The target is an HMA domain-containing protein from Thermotogae.

Target sequence: MPRVIRLFQIRNEISENDAEKIVARLRLLDGIVKAQADVASGVIEVEYENAIIDRYIIQEELSELGFDMLI

Starting binder: SDEEFERLVEEFRAEFREFAEAYAGLGEPFQRAGRAILRDGYLELLKLAGSERDREYLHRAFNEMFDEVERAYRAWLRRQAAR

Predicted starting complex, target first:
Amino acid sequence: MPRVIRLFQIRNEISENDAEKIVARLRLLDGIVKAQADVASGVIEVEYENAIIDRYIIQEELSELGFDMLI
Amino acid sequence: SDEEFERLVEEFRAEFREFAEAYAGLGEPFQRAGRAILRDGYLELLKLAGSERDREYLHRAFNEMFDEVERAYRAWLRRQAAR
Repeated sequence: MPRVIRLFQIRNEISENDAEKIVARLRLLDGIVKAQADVASGVIEVEYENAIIDRYIIQEELSELGFDMLI
Repeated sequence: SDEEFERLVEEFRAEFREFAEAYAGLGEPFQRAGRAILRDGYLELLKLAGSERDREYLHRAFNEMFDEVERAYRAWLRRQAAR
């Protein structure tokens, strides 16, 4: 499958430190091509290889860090 | 109101559909432009969302449109590979 982009919207306000933790965690996962955060909106844009990782794994990883998000 | 917000989102979807129909044949430039348009549109409309219902509506609508861009791009790739 080609690469996929999705937005992951965090339900609560996040700090710059939260954003750094989220992006750093995502970049460690196999299949993540790019991850970037917009602190003001709480949105995380993730580009990933859907054959390796899917949105549910990404969601689960962020939930383990303590971040709830819209599905 | 939630209904007014949803109407704004649907206006955006209609305009985006016109863009996609006109430009899907461009391949990577379409995918790149489509992604950028959707990201910017999401962030702007998010400023107008006044409730959790609005934010959920927006999130669902925009990720559906991202899926449409990726499907159109994959269809283009298949056409290129068939040559």

All structures and effects described here come from computation, and none has been measured experimentally.

## Step 1: Y42W/F66V

Within the binder, the Y42W/F66V change decreases predicted affinity for the target relative to the starting design, our first reference. It enlarges an aromatic side chain on helix 2 and removes one from helix 3. Neither design can be placed reliably on the target, so contacts cannot explain the loss, and the reference stays.

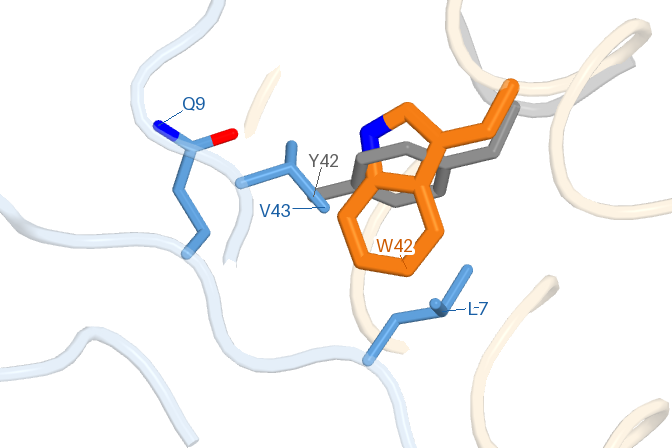
Binder Y42W beside target L7, Q9 and V43, with the old side chain gray, the new one orange and target residues blue. In every panel, a dashed line is a polar contact in that particular model; the text counts only contacts that most of the models share.

## Step 2: N63F

The N63F variant is predicted to bind the target worse than the reference. A small amide on helix 3 becomes a bulky hydrophobic ring, but with the binding mode still uncertain, we cannot say what that ring meets. Asparagine is retained.

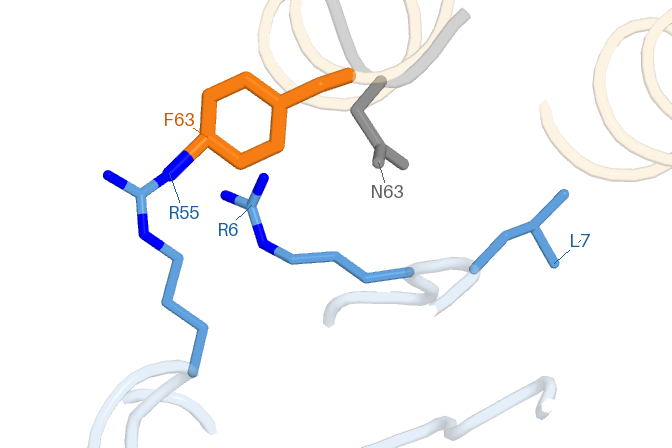
Binder N63F with target R6, L7 and R55.

## Step 3: N63V

In the model, N63V leaves the binder holding the target less tightly. Valine is β-branched and a modest helix former, but the complex is again too ill defined to supply a cause. Neither a large nor a small hydrophobic residue has helped here, and the starting design remains the reference.

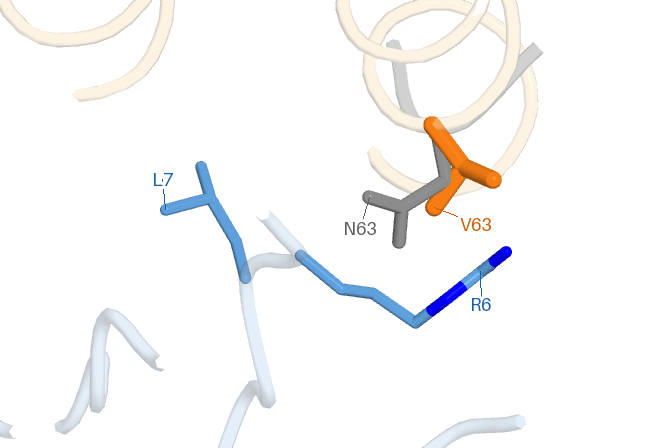
Binder N63V with target R6 and L7.

## Step 4: H59S

The binder bearing H59S is expected to engage the target less tightly than the reference does. Serine removes the imidazole ring from this helix 3 position, and perhaps useful packing surface with it, though there is no dependable structure to check that against. The mutation is dropped.

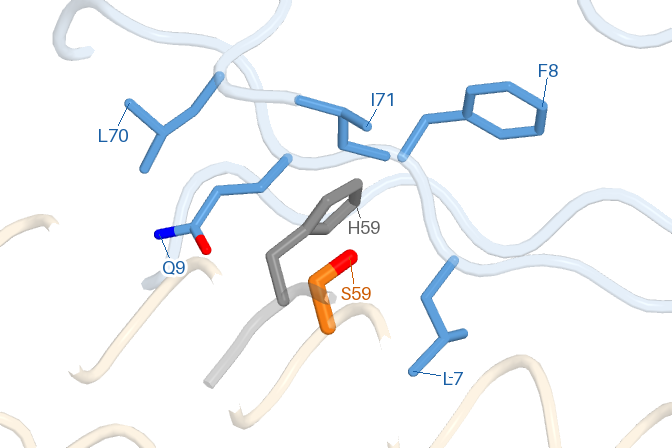
Binder H59S with target L7, F8, Q9, L70 and I71.

## Step 5: H59Y

The change is H59Y, and the binder's predicted hold on the target becomes far tighter. The complex now has a well-defined arrangement. Binder Y59 lies against target strand residues L7, F8 and Q9 and the C-terminal L70 and I71, and it hydrogen bonds to the backbone of L7.

This largely hydrophobic patch plausibly suits a ring larger and less polar than histidine's, which may be what anchors helix 3. The H59Y variant becomes the reference.

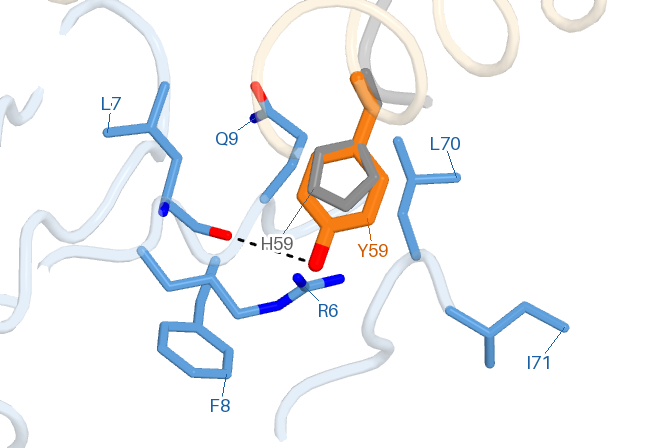
Binder H59Y among target R6, L7, F8, Q9, L70 and I71.

## Step 6: R35Y

The R35Y mutation greatly increases the binder's computed affinity. On helix 2, R35 rested against target I5 and formed a salt bridge with target E47. Tyrosine gives up that charge pair and covers both V4 and I5, suggesting that this nonpolar stretch of target strand is better served by a flat ring.

The interface also adjusts elsewhere. Binder L43 now meets target V43, while binder F66 leans on target R6 and binder D67 forms a salt bridge with it. Binder L46 and N63 ease away from target S41 and R6, respectively, and Y59 loses its backbone hydrogen bond. Some of the gain may come from this resettling. R35Y joins H59Y in the reference.

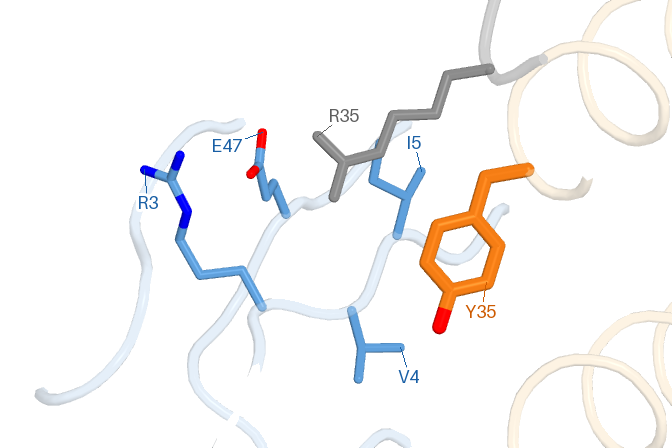
Binder R35Y with target R3, V4, I5 and E47.

## Step 7: R55A/D67F

The R55A/D67F variant is predicted to bind far worse. Binder position 55, on helix 3, only grazes target L70 as either arginine or alanine. Further along the helix, F67 forfeits the salt bridge to target R6 and merely brushes that residue and the target's own R55. Binder F66 also loses its packing against R6.

The disruption around target R6 looks the likelier cause, although the mutations are not separated here. Neither is kept.

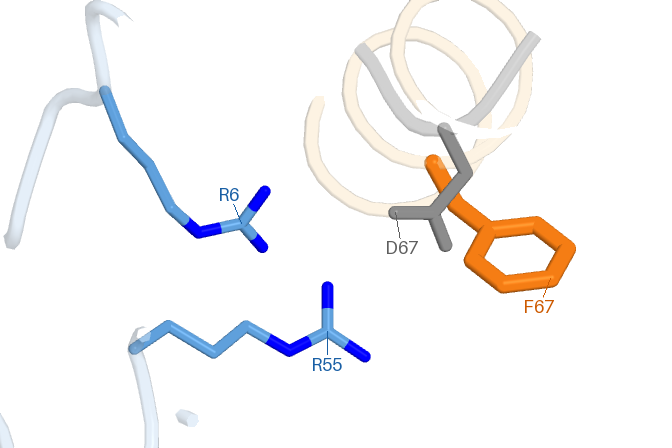
Binder D67F with target R6 and R55.

## Step 8: Y42I

By prediction, Y42I leaves the binder bound far less tightly. In the reference, Y42 extends from helix 2 to pack against target L7 and V43 and hydrogen bond to target Q9. With isoleucine, the binder no longer has a reliable placement at all. The shorter, branched side chain presumably cannot replace either the ring's reach or its hydroxyl, and Y42 stays.

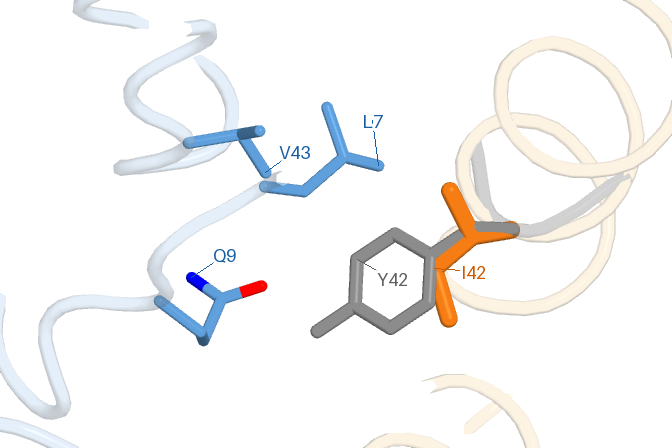
Binder Y42I, laid onto the earlier design's pose, with target L7, Q9 and V43.

## Step 9: Y73F

The binder bearing Y73F is modelled to engage the target about as tightly as the reference does. Either ring, late in helix 3, sits against target P2, so the hydroxyl appears dispensable for this aromatic–proline contact. The reference is unchanged.

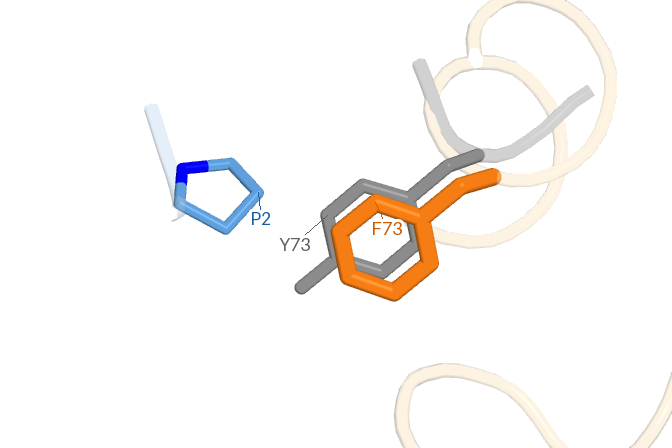
Binder Y73F beside target P2.

## Step 10: L46F/R55L

With L46F/R55L, the predicted hold on the target is neither appreciably tighter nor looser. Both original residues made only glancing contact. Now binder F46, on helix 2, packs against target S41, binder L55 lies against target Q9 and L70, and binder Y59 regains its hydrogen bond to the target L7 backbone. The contacts do not explain why these additions bring no benefit, and the pair is not carried forward.

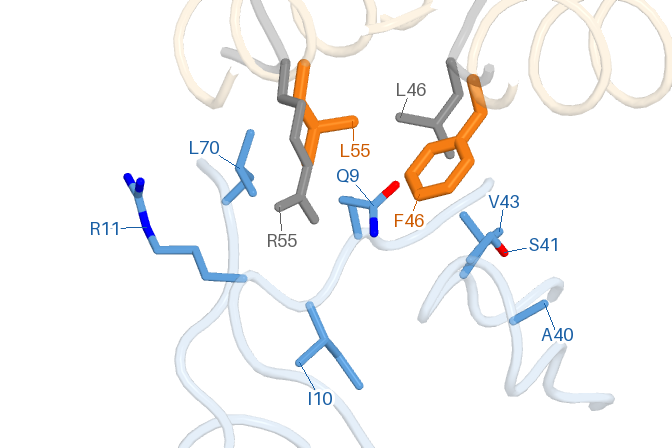
Binder L46F/R55L with target Q9, I10, R11, A40, S41, V43 and L70.

## Step 11: E70D/Y73F

The E70D/Y73F change increases the binder's predicted affinity. On helix 3, D70 keeps the salt bridge that glutamate made with target R6, and F73 keeps the contact with target P2.

Since Y73F alone made little difference, the gain points to E70D, at least alongside F73. The shorter acid may pair with the arginine at less cost in flexibility, but the partners are unchanged and do not establish a reason. Both mutations enter the reference.

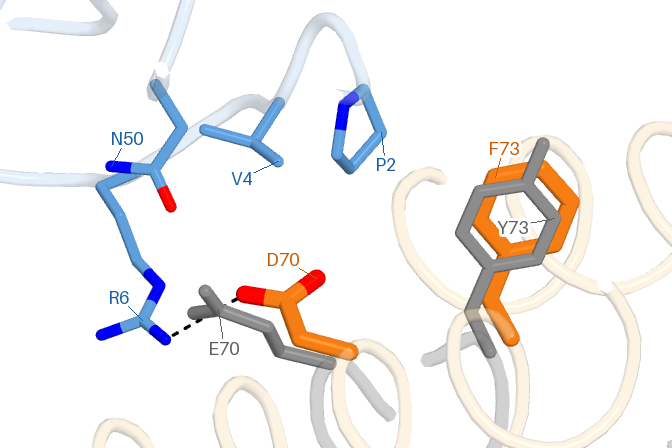
Binder E70D/Y73F with target P2, V4, R6 and N50.

## Step 12: E52K/N63Y

The E52K/N63Y variant is computed to bind the target far worse. Binder E52, early in helix 3, formed a salt bridge with target R11, whereas lysine finds no lasting partner. Binder Y63 trades asparagine's faint contacts with target R6, L7 and R55 for packing against target I71. Meanwhile binder E56 loses its own bridge to R11, and binder Y42 comes off target V43.

A positive charge near R11 could be repulsive, and a bulky ring at 63 could displace the helix. Either or both may be responsible, and neither is kept.

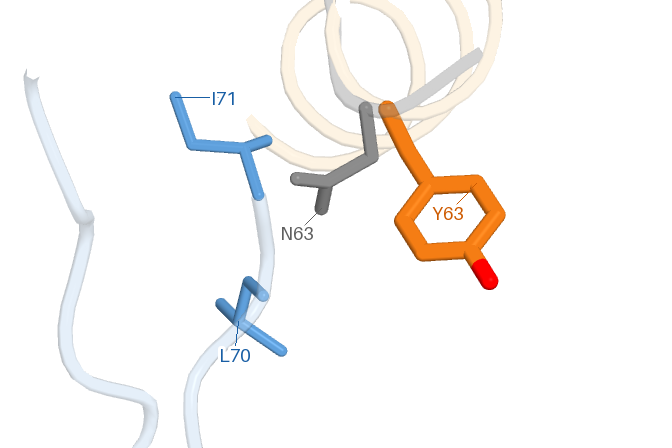
Binder N63Y, with the old binder laid onto the new pose, beside target L70 and I71.

## Step 13: D67N/R74L

In the model, D67N/R74L leaves the binder holding the target about as tightly as before. Binder N67 replaces the salt bridge to target R6 with a hydrogen bond, while position 74, further along helix 3, only skims target M1 in either form. A neutral polar partner at 67 therefore seems sufficient, perhaps because binder D70 still offers R6 a negative charge. The reference stands.

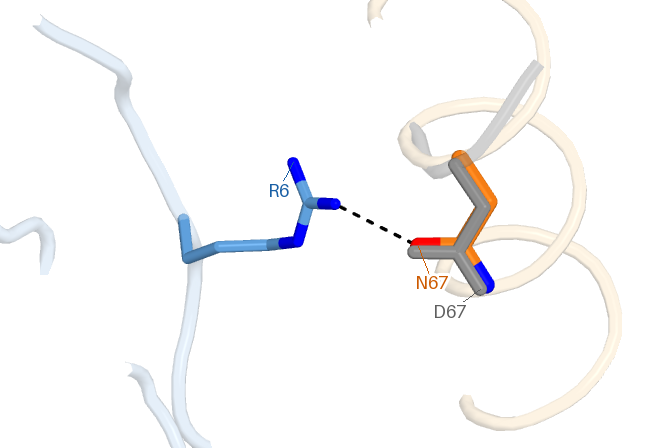
Binder D67N beside target R6.

## Step 14: L43V

The binder bearing L43V is expected to engage the target about as tightly as the reference. Leucine on helix 2 reaches target V43, while the shorter valine makes no consistent contact with the target. That packing apparently contributes little, and the reference keeps its leucine.

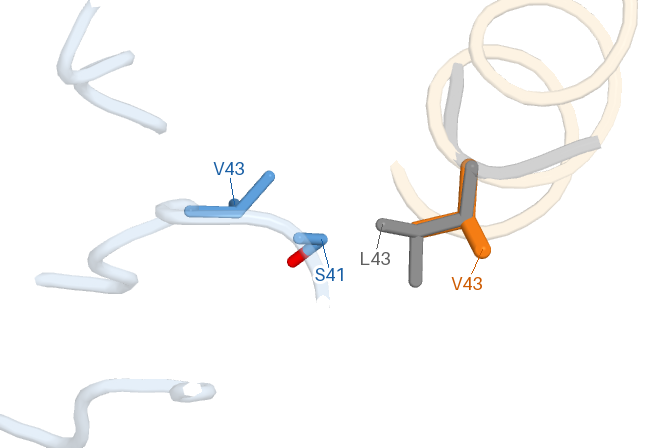
Binder L43V with the target's S41 and V43.

## Step 15: R55W/R60W

The change is R55W/R60W, and the predicted hold on the target is looser. Binder W55 packs against target R11 and L70, where arginine only grazed L70. Binder W60, also on helix 3, loses arginine's slight contact with target I71.

The added packing yields no net benefit. A large indole might disturb the charged surroundings of R11, but the contacts do not settle which mutation is costly. Both are dropped.

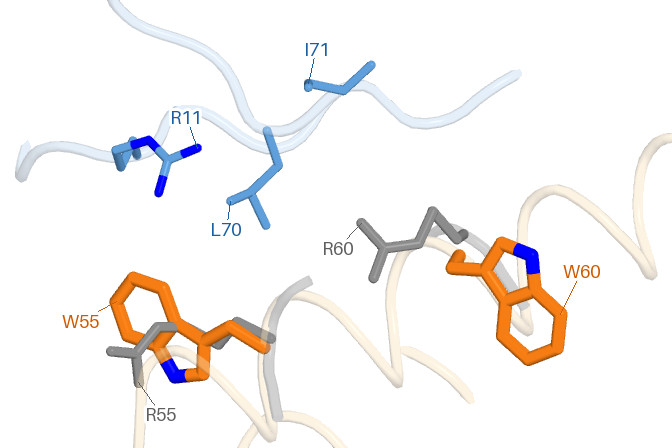
Binder R55W/R60W with target R11, L70 and I71.

## Step 16: E52N

The E52N mutation does not appreciably alter the binder's computed affinity. Asparagine gives up the salt bridge to target R11 and gains nothing stable in return. That bridge thus seems expendable, possibly because binder E56 also pairs with R11, and its loss alone is unlikely to explain step 12. The reference retains E52.

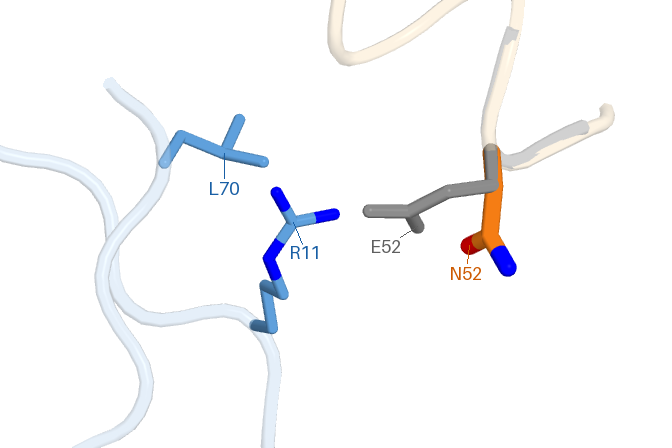
Binder E52N with target R11 and L70.

## Step 17: Y59L

The Y59L variant is predicted to bind worse. Leucine still meets target L70 and I71 but no longer reaches F8 and Q9. Taken with the histidine and serine results, this suggests that binder position 59 needs a side chain large enough to span the target's strand and C-terminus. Tyrosine stays.

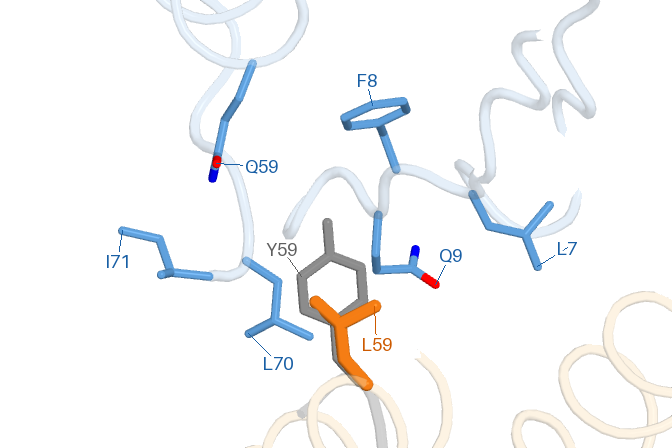
Binder Y59L with target L7, F8, Q9, Q59, L70 and I71.

## Step 18: N63T

By prediction, N63T leaves the binder bound about as tightly as the reference. Threonine lightly touches target R6 and R55, much as asparagine does, and loses only a faint contact with target L7. A small polar residue seems acceptable here, whereas variants with phenylalanine, valine or tyrosine fared worse, albeit in other sequence contexts. The mutation is not adopted.

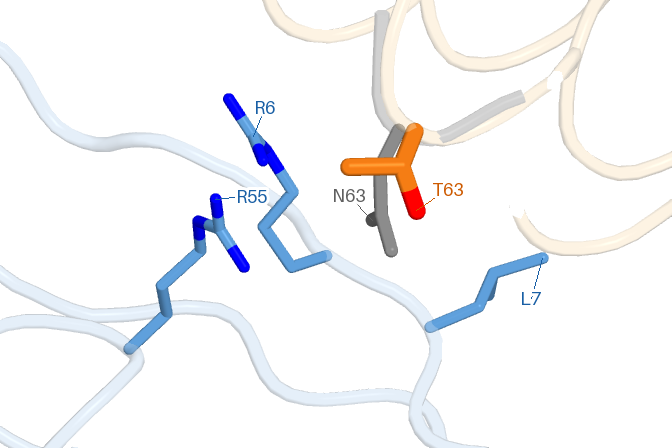
Binder N63T with target R6, L7 and R55.

## Step 19: E52D

The binder bearing E52D is modelled to engage the target about as tightly as the reference does. Aspartate preserves the charge but appears too short to maintain the salt bridge to target R11. As with E52N, losing the bridge has little effect, and the reference stays.

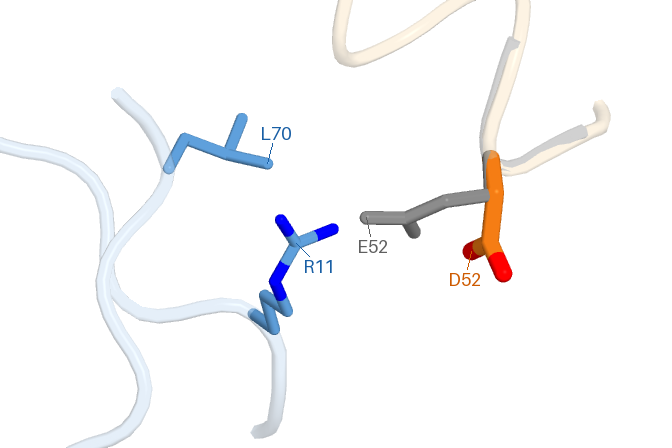
Binder E52D with target R11 and L70.

## The overall ranking

The best design is the reference from step 11, carrying R35Y/H59Y/E70D/Y73F. It has a confidently modelled interface and is predicted to bind far better than the starting design.

Final binder: SDEEFERLVEEFRAEFREFAEAYAGLGEPFQRAGYAILRDGYLELLKLAGSERDREYLYRAFNEMFDEVDRAFRAWLRRQAAR

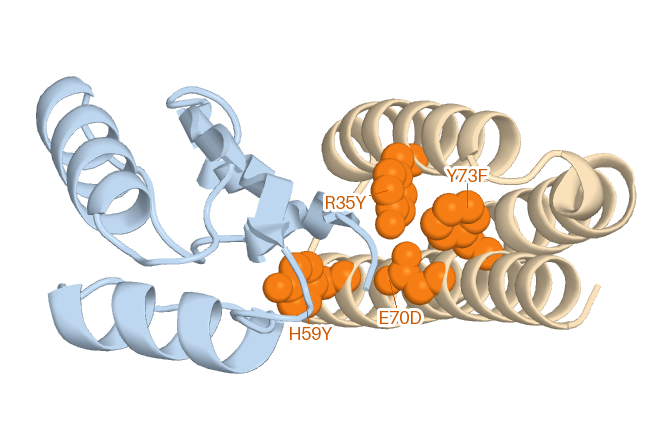
The whole final complex, with the target pale blue, the binder pale orange and side chains that differ from the start as orange spheres.

## What this target wants

The predictions favor aromatic side chains laid over the target's strands, above all binder Y35 on target V4 and I5, binder Y42 on target L7, Q9 and V43, and binder Y59 spanning target F8, Q9, L70 and I71. Tyrosine outranks every alternative tried at these positions. Binder F66 covers target R6 and L7, and either phenylalanine or tyrosine at 73 serves against target P2.

They also favor acidic or polar partners for the target's arginines. Target R6 pairs with binder D70, apparently preferred to glutamate, and with binder D67, where asparagine is tolerated. Target R11 pairs with binder E56 and E52, though the latter's bridge is dispensable. On helix 2, binder Q31 and R32 hydrogen bond to the target R3 backbone, and binder R32 and R39 pair with target E47 and E45, respectively, but no mutation tests their importance.

The predictions argue against aliphatic replacements for binder Y42 or Y59, and for keeping position 63 small and polar. Phenylalanine at 67, lysine at 52 and tryptophans at 55 and 60 are also suspect, although each appears only in a double mutant. Extra hydrophobic contact from binder positions 46 and 55 brings no predicted gain in affinity.